# Reading a Nanobody Interface on a Universal Stress Protein

Our target is a universal stress protein from Neptuniibacter, and our binder is a nanobody, a single antibody domain that reaches its target mainly through three loops, CDR1 to CDR3. Which side chains suit this surface? Every pose and every outcome here is inferred by a structure prediction model, not measured. Residues are numbered straight along each chain.

Target sequence: MFKKVLVPIDLQDPAGAKRSLTTVAEYSSDDVELHLMSVLPGYQMPMVASYFPKEAVAKALSAMKQELKTLAGNILGDREFSVEVCEGKAHQAIVKHAGEIGADLIIIGAQKHGAVEKMMLGTVTAKVTERAKCSVLVLKS

Starting design: QVQLVESGGGLVQVGGSLRLSCVVSGSNFRLHDIGWYRQAPGKRREMVADITYRGITDYAGSVKGRFTISRDNAKKTSYLQMNNVKPEDTGVYYCRLDIAKDYWGQGTQVTVSS

Here is the predicted structure of the unmutated complex.
Amino acid sequence: MFKKVLVPIDLQDPAGAKRSLTTVAEYSSDDVELHLMSVLPGYQMPMVASYFPKEAVAKALSAMKQELKTLAGNILGDREFSVEVCEGKAHQAIVKHAGEIGADLIIIGAQKHGAVEKMMLGTVTAKVTERAKCSVLVLKS
Amino acid sequence: QVQLVESGGGLVQVGGSLRLSCVVSGSNFRLHDIGWYRQAPGKRREMVADITYRGITDYAGSVKGRFTISRDNAKKTSYLQMNNVKPEDTGVYYCRLDIAKDYWGQGTQVTVSS
């Protein structure tokens, strides 16, 4: 029985985020720890940000953390959860954080592929499935 | 119902030490960041120290090196160890639980006397 579940959330895909959070809330009991995370891509370096990279990144991470809290709180109601935001490559951040919290399950959605509406595993989902040291549940729409 | 109860405040001499406690009930404490804030009369409430659910700490510059925040997940309690206190440390100290919305305690008074 899974006790600690990591749910990576793509804030650029609010419909997918809602689907994932709704599924987790429906199929997990309240004594399962929910750990949510989002990743800020680490290669974002515009000319202005090169003068103040730490402040710009910190502000973006803080805004993402608040956005994730608000989105998840609206969907999960009184269900409790942790929130983490990371900078870097998504699959690496997800696998690393799963290890740090001792997650025994990662629940991750399949990505939609551009203009093609077929469900495909995106690069992040495929790499997480390959690299994670715990079970991975891939949600298909 | 989430409740936070601060204790341990009181009168302390300049240069002395005091330990504040914040007991949390009605939540799964281990999932959440918790922090300590303070408010002097006529001033805005300001952050003093913060500790994430993973144990990562952060401090206001004015207290760094003198104060230490900790947490005990088994007791659902956060501690603020205040060492080498100064008159500017006087105020009401609040704990804050950082869930989808903020939860605050009622506060505990700390008064630093010369």
């Amino acid at each position: 029985m899974f006790k600690k579940v990591l749910v990576p959330i793509d804030l650029q895909d609010p419909a997918g985020a809602k689907r994932s959070l709704t599924t987790v809330a429906e199929y997990s009991s309240d004594d399962v720890e929910l750990h949510l995370m989002s990743v800020l891509p680490g290669y974002q370096m515009p000319m202005v940000a090169s003068y103040f990279p730490k402040e710009a990144v910190a502000k973006a991470l803080s805004a993402m953390k608040q956005e994730l809290k608000t989105l998840a709180g609206n969907i999960l109601g009184d269900r409790e959860f942790s929130v983490e935001v990371c900078e870097g490559k998504a699959h690496q951040a997800i696998v690393k954080h799963a290890g740090e919290i001792g997650a025994d399950l990662i629940i991750i959605g399949a990505q939609k592929h551009g203009a093609v509406e077929k469900m495909m595993l995106g690069t992040v989902t495929a790499k997480v499935t390959e690299r994670a040291k715990c079970s991975v549940l891939v949600l298909k729409s | 119902q989430v409740q936070l109860v601060e204790s341990g405040g009181g009168l302390v001499q300049v240069g002395g030490s005091l330990r504040l406690s914040c007991v949390v009930s009605g939540s799964n404490f281990r999932l959440h960041d918790i922090g300590w804030y303070r408010q002097a009369p006529g001033k805005r409430r300001e952050m003093v120290a913060d500790i994430t659910y993973r144990g990562i700490t952060d401090y206001a510059g004015s207290v760094k090196g003198r104060f230490t925040i900790s947490r005990d997940n088994a007791k659902k309690t956060s501690y603020l160890q205040m060492n080498n206190v100064k008159p500017e440390d006087t105020g009401v100290y609040y704990c804050r639980l950082d869930i989808a919305k903020d939860y605050w305690g009622q506060g505990t008074q700390v008064t630093v006397s010369s």

How does the starting design sit? CDR1 lies along the target's strand edge and the acidic loop residue E80. There the backbone of N28 hydrogen-bonds to E80, L31 packs on E33, E80 and F81, H32 packs on and hydrogen-bonds to E80, and D33 forms a salt bridge with K65. In CDR2, Y53 packs on S82 and hydrogen-bonds to H97, while R54 pairs with E84 and E100 and packs on H97 and E100. In CDR3, D98 forms a salt bridge with the helix residue K69. This is our first working design.

## 1. N28K with H32E

Problem: Two CDR1 positions change together, N to K at position 28 and H to E at position 32. One replacement adds a positive charge, the other a negative one. What does the pair do beside an acidic loop?

Solution: The predicted effect is negative, and the working design stays as it is. Before, H32 and the backbone of N28 both hydrogen-bond to E80. In the mutant, neither new residue is placed with confidence. A glutamate near E80 probably brings repulsion, but this mutant alone cannot divide the blame.

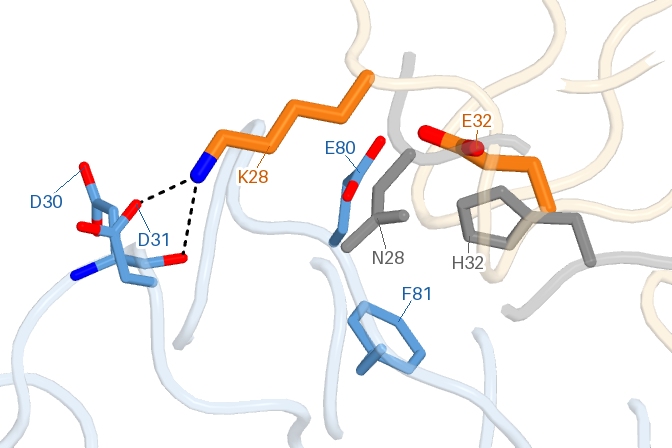
N to K at 28 and H to E at 32, with old side chains gray, new ones orange, and target residues D30, D31, E80 and F81 blue. Here and below, any dashes link polar atoms that lie close in one sampled model; the discussion ignores those that don't recur across predictions.

## 2. S27N

Problem: At the start of CDR1, S becomes N at position 27. Both are polar, but asparagine is larger. Is there room for it?

Solution: This mutant is expected to be a much weaker binder, so S27 stays. The serine makes only slight contact with the target's E80, and the asparagine has no reliably predicted position. The contacts do not explain so large a drop; the added size may be poorly tolerated.

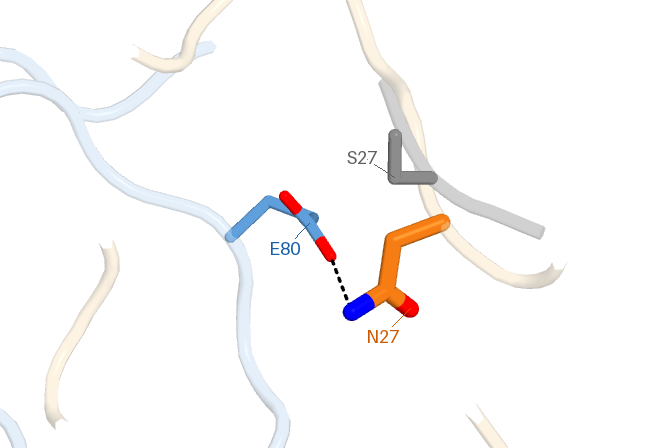
S to N at position 27, close to target residue E80.

## 3. N28K

Problem: Now N to K at position 28 is tried alone, with H32 left in place. What does a long, positive side chain do here?

Solution: Predicted affinity rises, and K28 joins the working design. The backbone hydrogen bond to E80 remains, while the lysine side chain adds packing on E80 and a hydrogen bond to the backbone of D30. It also comes near R79, a like charge, yet the balance is favorable, plausibly because its charge suits E80. Look back at the first mutant: since K28 helps alone, suspicion there shifts to H32E.

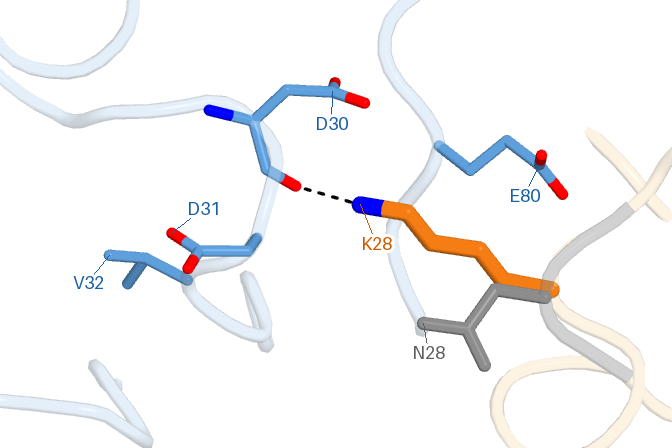
N to K at position 28, with target residues D30, D31, V32 and E80.

## 4. H32W

Problem: At position 32 in CDR1, H is exchanged for W, a larger aromatic residue. Does more ring surface serve this spot better?

Solution: Predicted affinity falls, and H32 is kept. Tryptophan still packs on E80, but the histidine's hydrogen bond to E80 is gone. K28 also loses its hydrogen bonds to E80 and the D30 backbone. The backbones of R30 and L31 gain bonds to E80, and Y53 trades H97 for H35. The likely reason is that bulk does not replace the lost polar contacts.

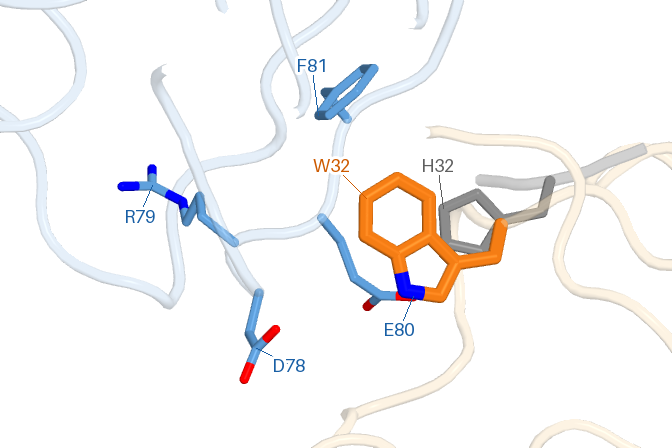
H to W at position 32, with target residues D78, R79, E80 and F81.

## 5. H32G

Problem: What if the side chain at position 32 is all but removed, H to G?

Solution: The mutant is expected to be a far weaker binder, and the working design is unchanged. H32 packs on E80 and hydrogen-bonds to it; glycine has no side chain to do either, and its own placement is uncertain. Losing those contacts is a sufficient, though inferred, explanation.

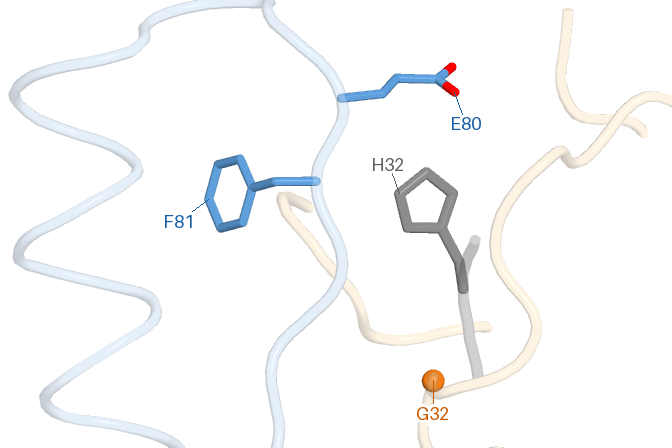
H to G at position 32, with target residues E80 and F81.

## 6. S27G

Problem: Asparagine has been tried at position 27. What about going smaller, S to G?

Solution: The predicted effect is negative, though less severe than with asparagine, and S27 remains. Serine and glycine both make only marginal contact with E80, so the contacts say little about why. Perhaps the small polar group of serine matters, since glycine lacks it.

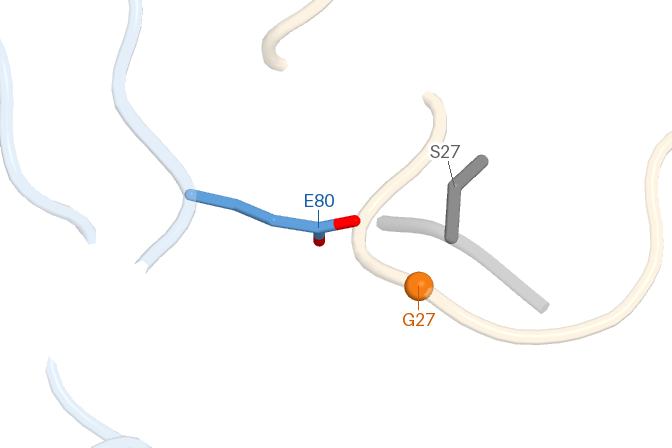
S to G at position 27, beside target residue E80.

## 7. Y53W

Problem: In CDR2, Y becomes W at position 53. One aromatic residue replaces another, with a broader ring system. What might the target offer it?

Solution: Predicted affinity increases, and W53 enters the working design. Tyrosine packs on S82 and hydrogen-bonds to H97. Tryptophan gives up that hydrogen bond but packs on H35, S82, H97 and I101, and its side chain hydrogen-bonds to the backbone of V83. Next door, R54 gains a hydrogen bond to H97. The larger aromatic surface probably accounts for much of the gain.

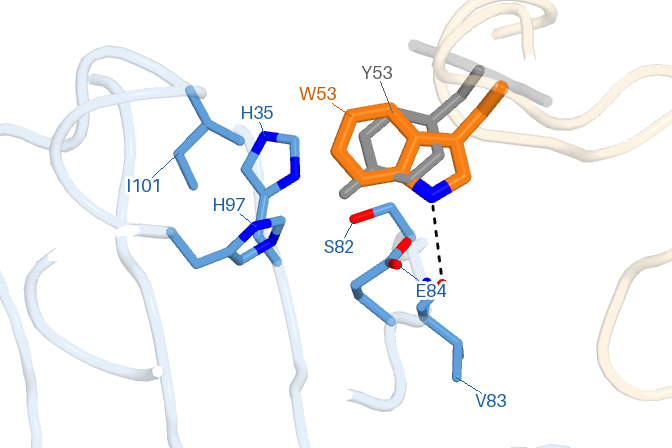
Y to W at position 53, with target residues H35, S82, V83, E84, H97 and I101.

## 8. L31Y with H32G

Problem: Two neighbors in CDR1 change, L to Y at position 31 and H to G at position 32. Can a larger residue at one position make up for a missing side chain at the next?

Solution: No: the pair is predicted to bind far more weakly, and the working design holds. L31 packs on E33, F81 and S82, and H32 holds E80; neither replacement has a dependable position. H32G is already very costly alone, so it may explain the fall, leaving the effect of L31Y unknown.

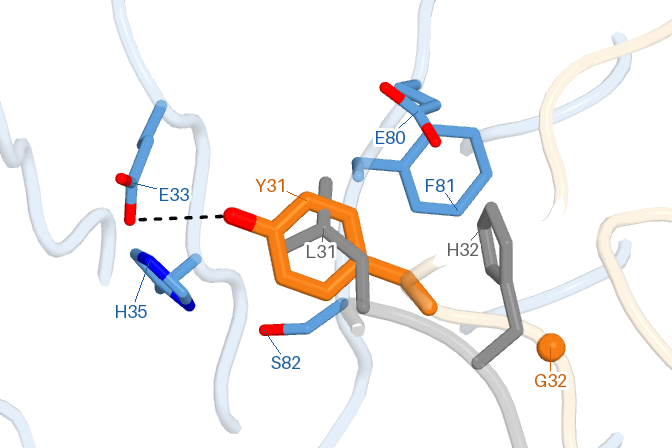
L to Y at 31 and H to G at 32, with target residues E33, H35, E80, F81 and S82.

## 9. L31F

Problem: Position 31 now changes alone, L to F. Both residues are hydrophobic, so does shape matter?

Solution: Predicted affinity drops sharply, and L31 stays. Phenylalanine keeps its packing on E33 but leaves F81 and S82 for H35 and I101. W53 then loses its packing on H35 and S82, and R30 loses a salt bridge with E33. New contacts from S27, H32 and R54 do not make up for this. The bulkier ring probably crowds W53.

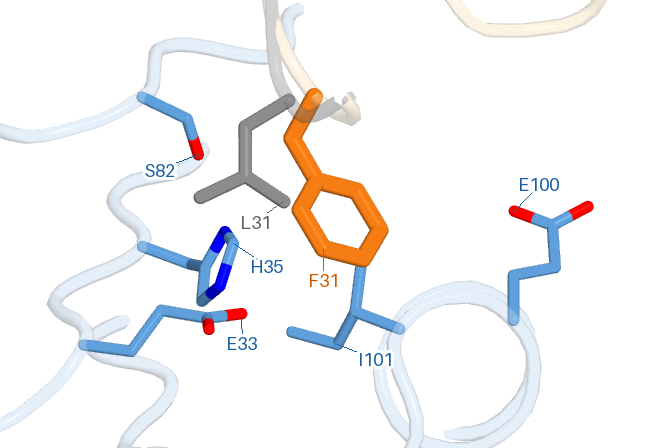
L to F at position 31, the old binder laid onto the new pose, with target residues E33, H35, S82, E100 and I101.

## 10. R54E with A100M

Problem: In CDR2, R becomes E at position 54, reversing the charge; in CDR3, A becomes M at position 100, adding length. How does the surface respond?

Solution: The mutant is expected to be a much weaker binder, and neither replacement is kept. R54 forms a salt bridge with E100, and packs on and hydrogen-bonds to H97. A100 makes only light contact with K69, G73 and F81. Both new residues are poorly resolved in the prediction. Glutamate facing E100 invites repulsion, though the share owed to A100M is unknown.

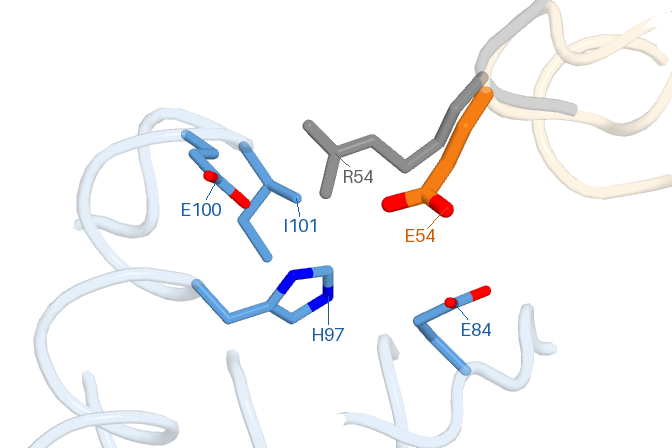
R to E at position 54, with target residues E84, H97, E100 and I101.

## 11. H32N

Problem: Position 32 returns, H to N. Asparagine is polar and smaller than histidine. Is polarity enough?

Solution: Predicted affinity falls steeply, so H32 stays. Asparagine only grazes E80 and F81, without the histidine's packing or hydrogen bond. W53 also loses its hydrogen bond to the V83 backbone and its packing on H97 and I101. A smaller side chain without a ring seems unable to fill histidine's role.

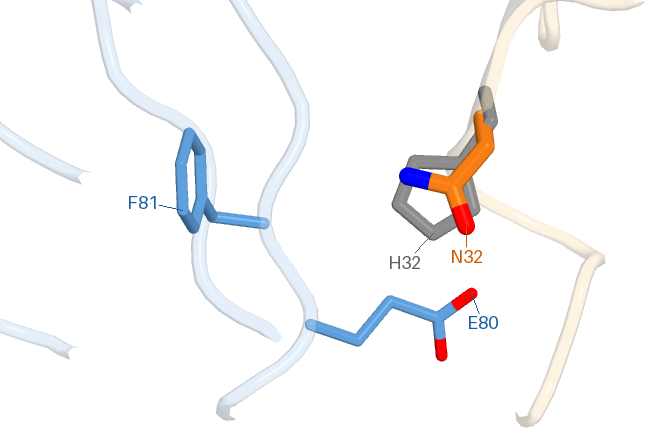
H to N at position 32, with target residues E80 and F81.

## 12. K28S with R54N

Problem: Two positive charges go at once, K to S at position 28 and R to N at position 54. Can neutral polar residues stand in?

Solution: The predicted effect is strongly negative, and both positive residues are retained. K28 serves E80 and the D30 backbone, while R54 serves E100 and H97. Neither substitute is confidently positioned. Losing positive charge opposite E80 and E100 fits the result, but the two losses cannot be weighed separately.

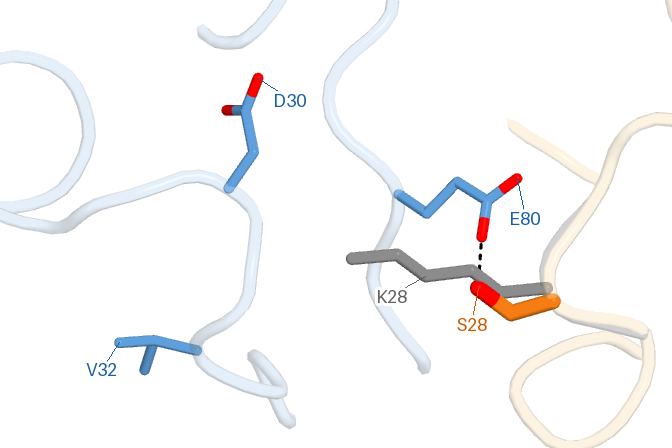
K to S at position 28, with target residues D30, V32 and E80.

## 13. G26D with K28L

Problem: Early in CDR1, G becomes D at position 26 and K becomes L at position 28. A negative charge arrives as a positive one leaves. What follows?

Solution: A far weaker binder is expected, and the working design stands. G26 has only a faint contact with E80, while K28 bonds to and packs on it. Neither new residue has a trustworthy pose. Both replacements make the charge near E80 less favorable, which may explain the drop without assigning it to either.

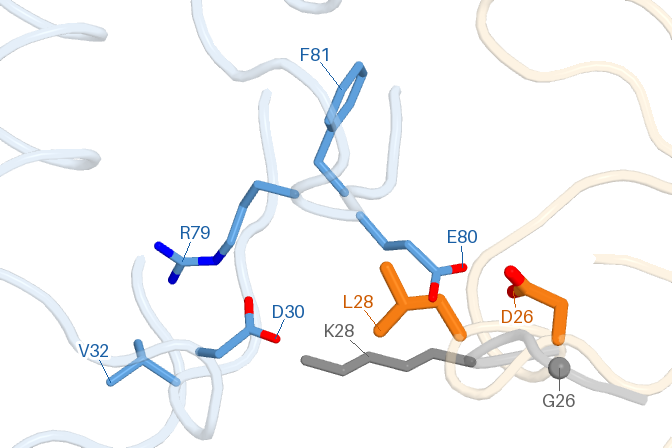
K to L at 28 and G to D at 26, laid onto the earlier design's pose, with target residues D30, V32, R79, E80 and F81.

## 14. K28N with D98E

Problem: K returns to N at position 28, while in CDR3 D becomes E at position 98, the same charge on a longer side chain. Does the pair hold its ground?

Solution: Predicted affinity decreases, and K28 and D98 both stay. N28 keeps the backbone hydrogen bond to E80 but loses the lysine's packing and its bond to the D30 backbone. E98 still forms a salt bridge with K69. The loss of lysine is the likelier cause, given its benefit when added alone, but D98E is not cleared.

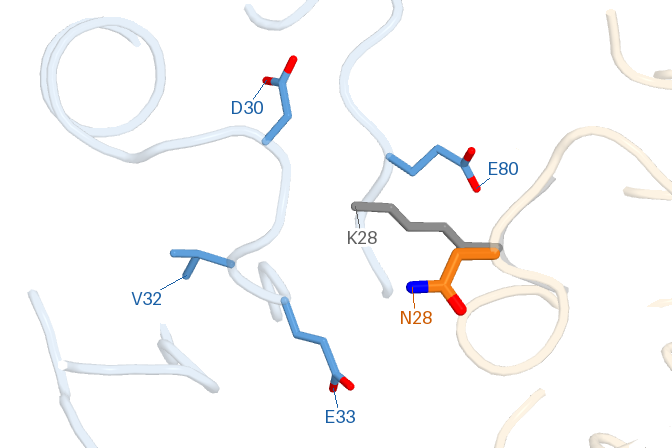
K to N at position 28, with target residues D30, V32, E33 and E80.

## 15. I99R

Problem: In CDR3, I becomes R at position 99, a hydrophobic residue giving way to a positive one. Does this loop have a use for the charge?

Solution: The mutant is expected to be a stronger binder, and R99 is carried forward. Isoleucine makes only passing contact with K69 and E80; arginine packs on E80 and forms a salt bridge with it. S27 also gains a hydrogen bond to E80, although R96 now sits near K69, a like charge. Opposite charges meeting at E80 are the simplest explanation.

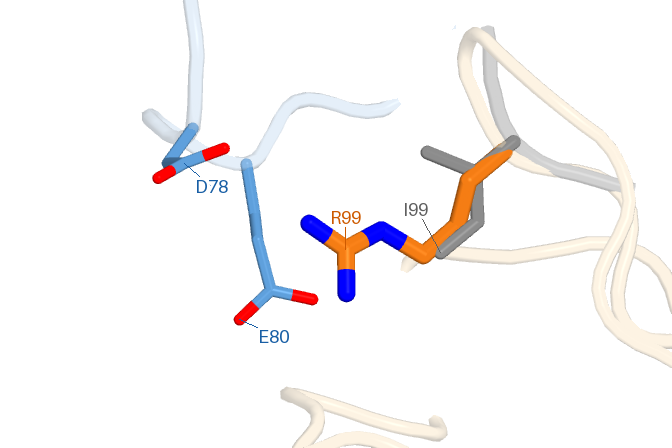
I to R at position 99, with target residues D78 and E80.

## 16. S27N

Problem: S to N at position 27 comes back, now on a working design carrying K28, W53 and R99. Does the new setting change the answer?

Solution: It does not; predicted affinity again falls heavily, and S27 stays. Its hydrogen bond to E80 disappears, and asparagine merely brushes D78. K28 loses its backbone bond to E80, and W53 loses its bond to the V83 backbone and its packing on H97. L31 gains a backbone bond to E80, which is not enough. The larger side chain probably disturbs its surroundings.

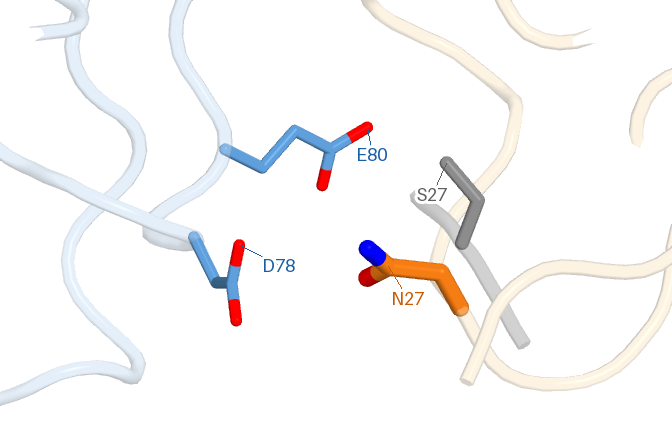
S to N at position 27, with target residues D78 and E80.

## 17. R30Q with A100V

Problem: In CDR1, R becomes Q at position 30, losing a charge; in CDR3, A becomes V at position 100, gaining a little hydrophobic bulk. What is the net result?

Solution: The predicted effect is positive, and both replacements join the working design. R30's salt bridge with E33 becomes a hydrogen bond from Q30, while V100 packs on G73 and F81, which alanine touches only lightly. R96 no longer sits close to K69. The added hydrophobic contact may help, but the pair is never separated.

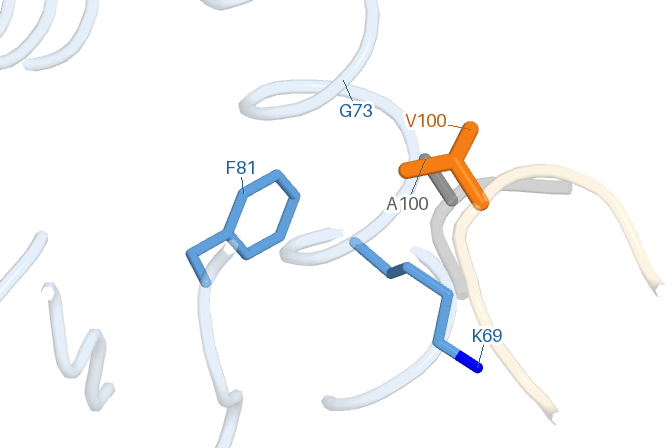
A to V at position 100, with target residues K69, G73 and F81.

## The final design

The last working design is the overall best, with a far higher predicted affinity than the start. It carries N28K, R30Q, Y53W, I99R and A100V, and its interface is confidently predicted.

Final design: QVQLVESGGGLVQVGGSLRLSCVVSGSKFQLHDIGWYRQAPGKRREMVADITWRGITDYAGSVKGRFTISRDNAKKTSYLQMNNVKPEDTGVYYCRLDRVKDYWGQGTQVTVSS

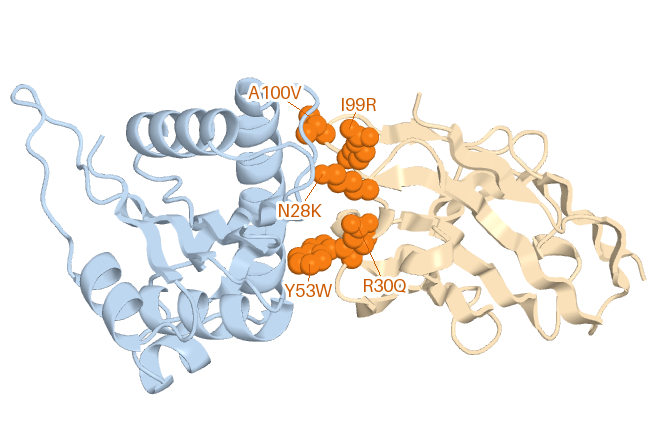
The whole final complex, target pale blue and binder pale orange, with side chains that differ from the start as orange spheres.

## What this target wants from a binder

What do the predictions favor? Above all, positive charge and well-fitted polar contacts around the target's E80. Lysine at 28 and arginine at 99 each help when added alone. Position 32 favors histidine, which combines a ring with a hydrogen bond: tryptophan, asparagine and glycine all do worse alone, and glutamate looks unfavorable in its pair. Position 27 favors a small polar serine over glycine and, more strongly, over asparagine.

Beside E80, the groove lined by H35, S82, H97 and I101 favors a broad aromatic residue, tryptophan at 53. Its neighbor at 31 is best left as leucine, since phenylalanine appears to crowd it; tyrosine was tested only alongside a costly change.

At the edges, charge pairing is the theme. R54 faces E100, and both mutants lacking it fare much worse, though always with a second replacement. D33 pairs with K65 and was never varied. D98 pairs with K69, and glutamate keeps that contact but was not tested alone. Glutamine at 30 and valine at 100 succeed together, so their separate worth remains open.

What should a designer avoid? The predictions advise against negative charge near E80 or E100, extra bulk at 27 or 31, and trimming the side chain at 32.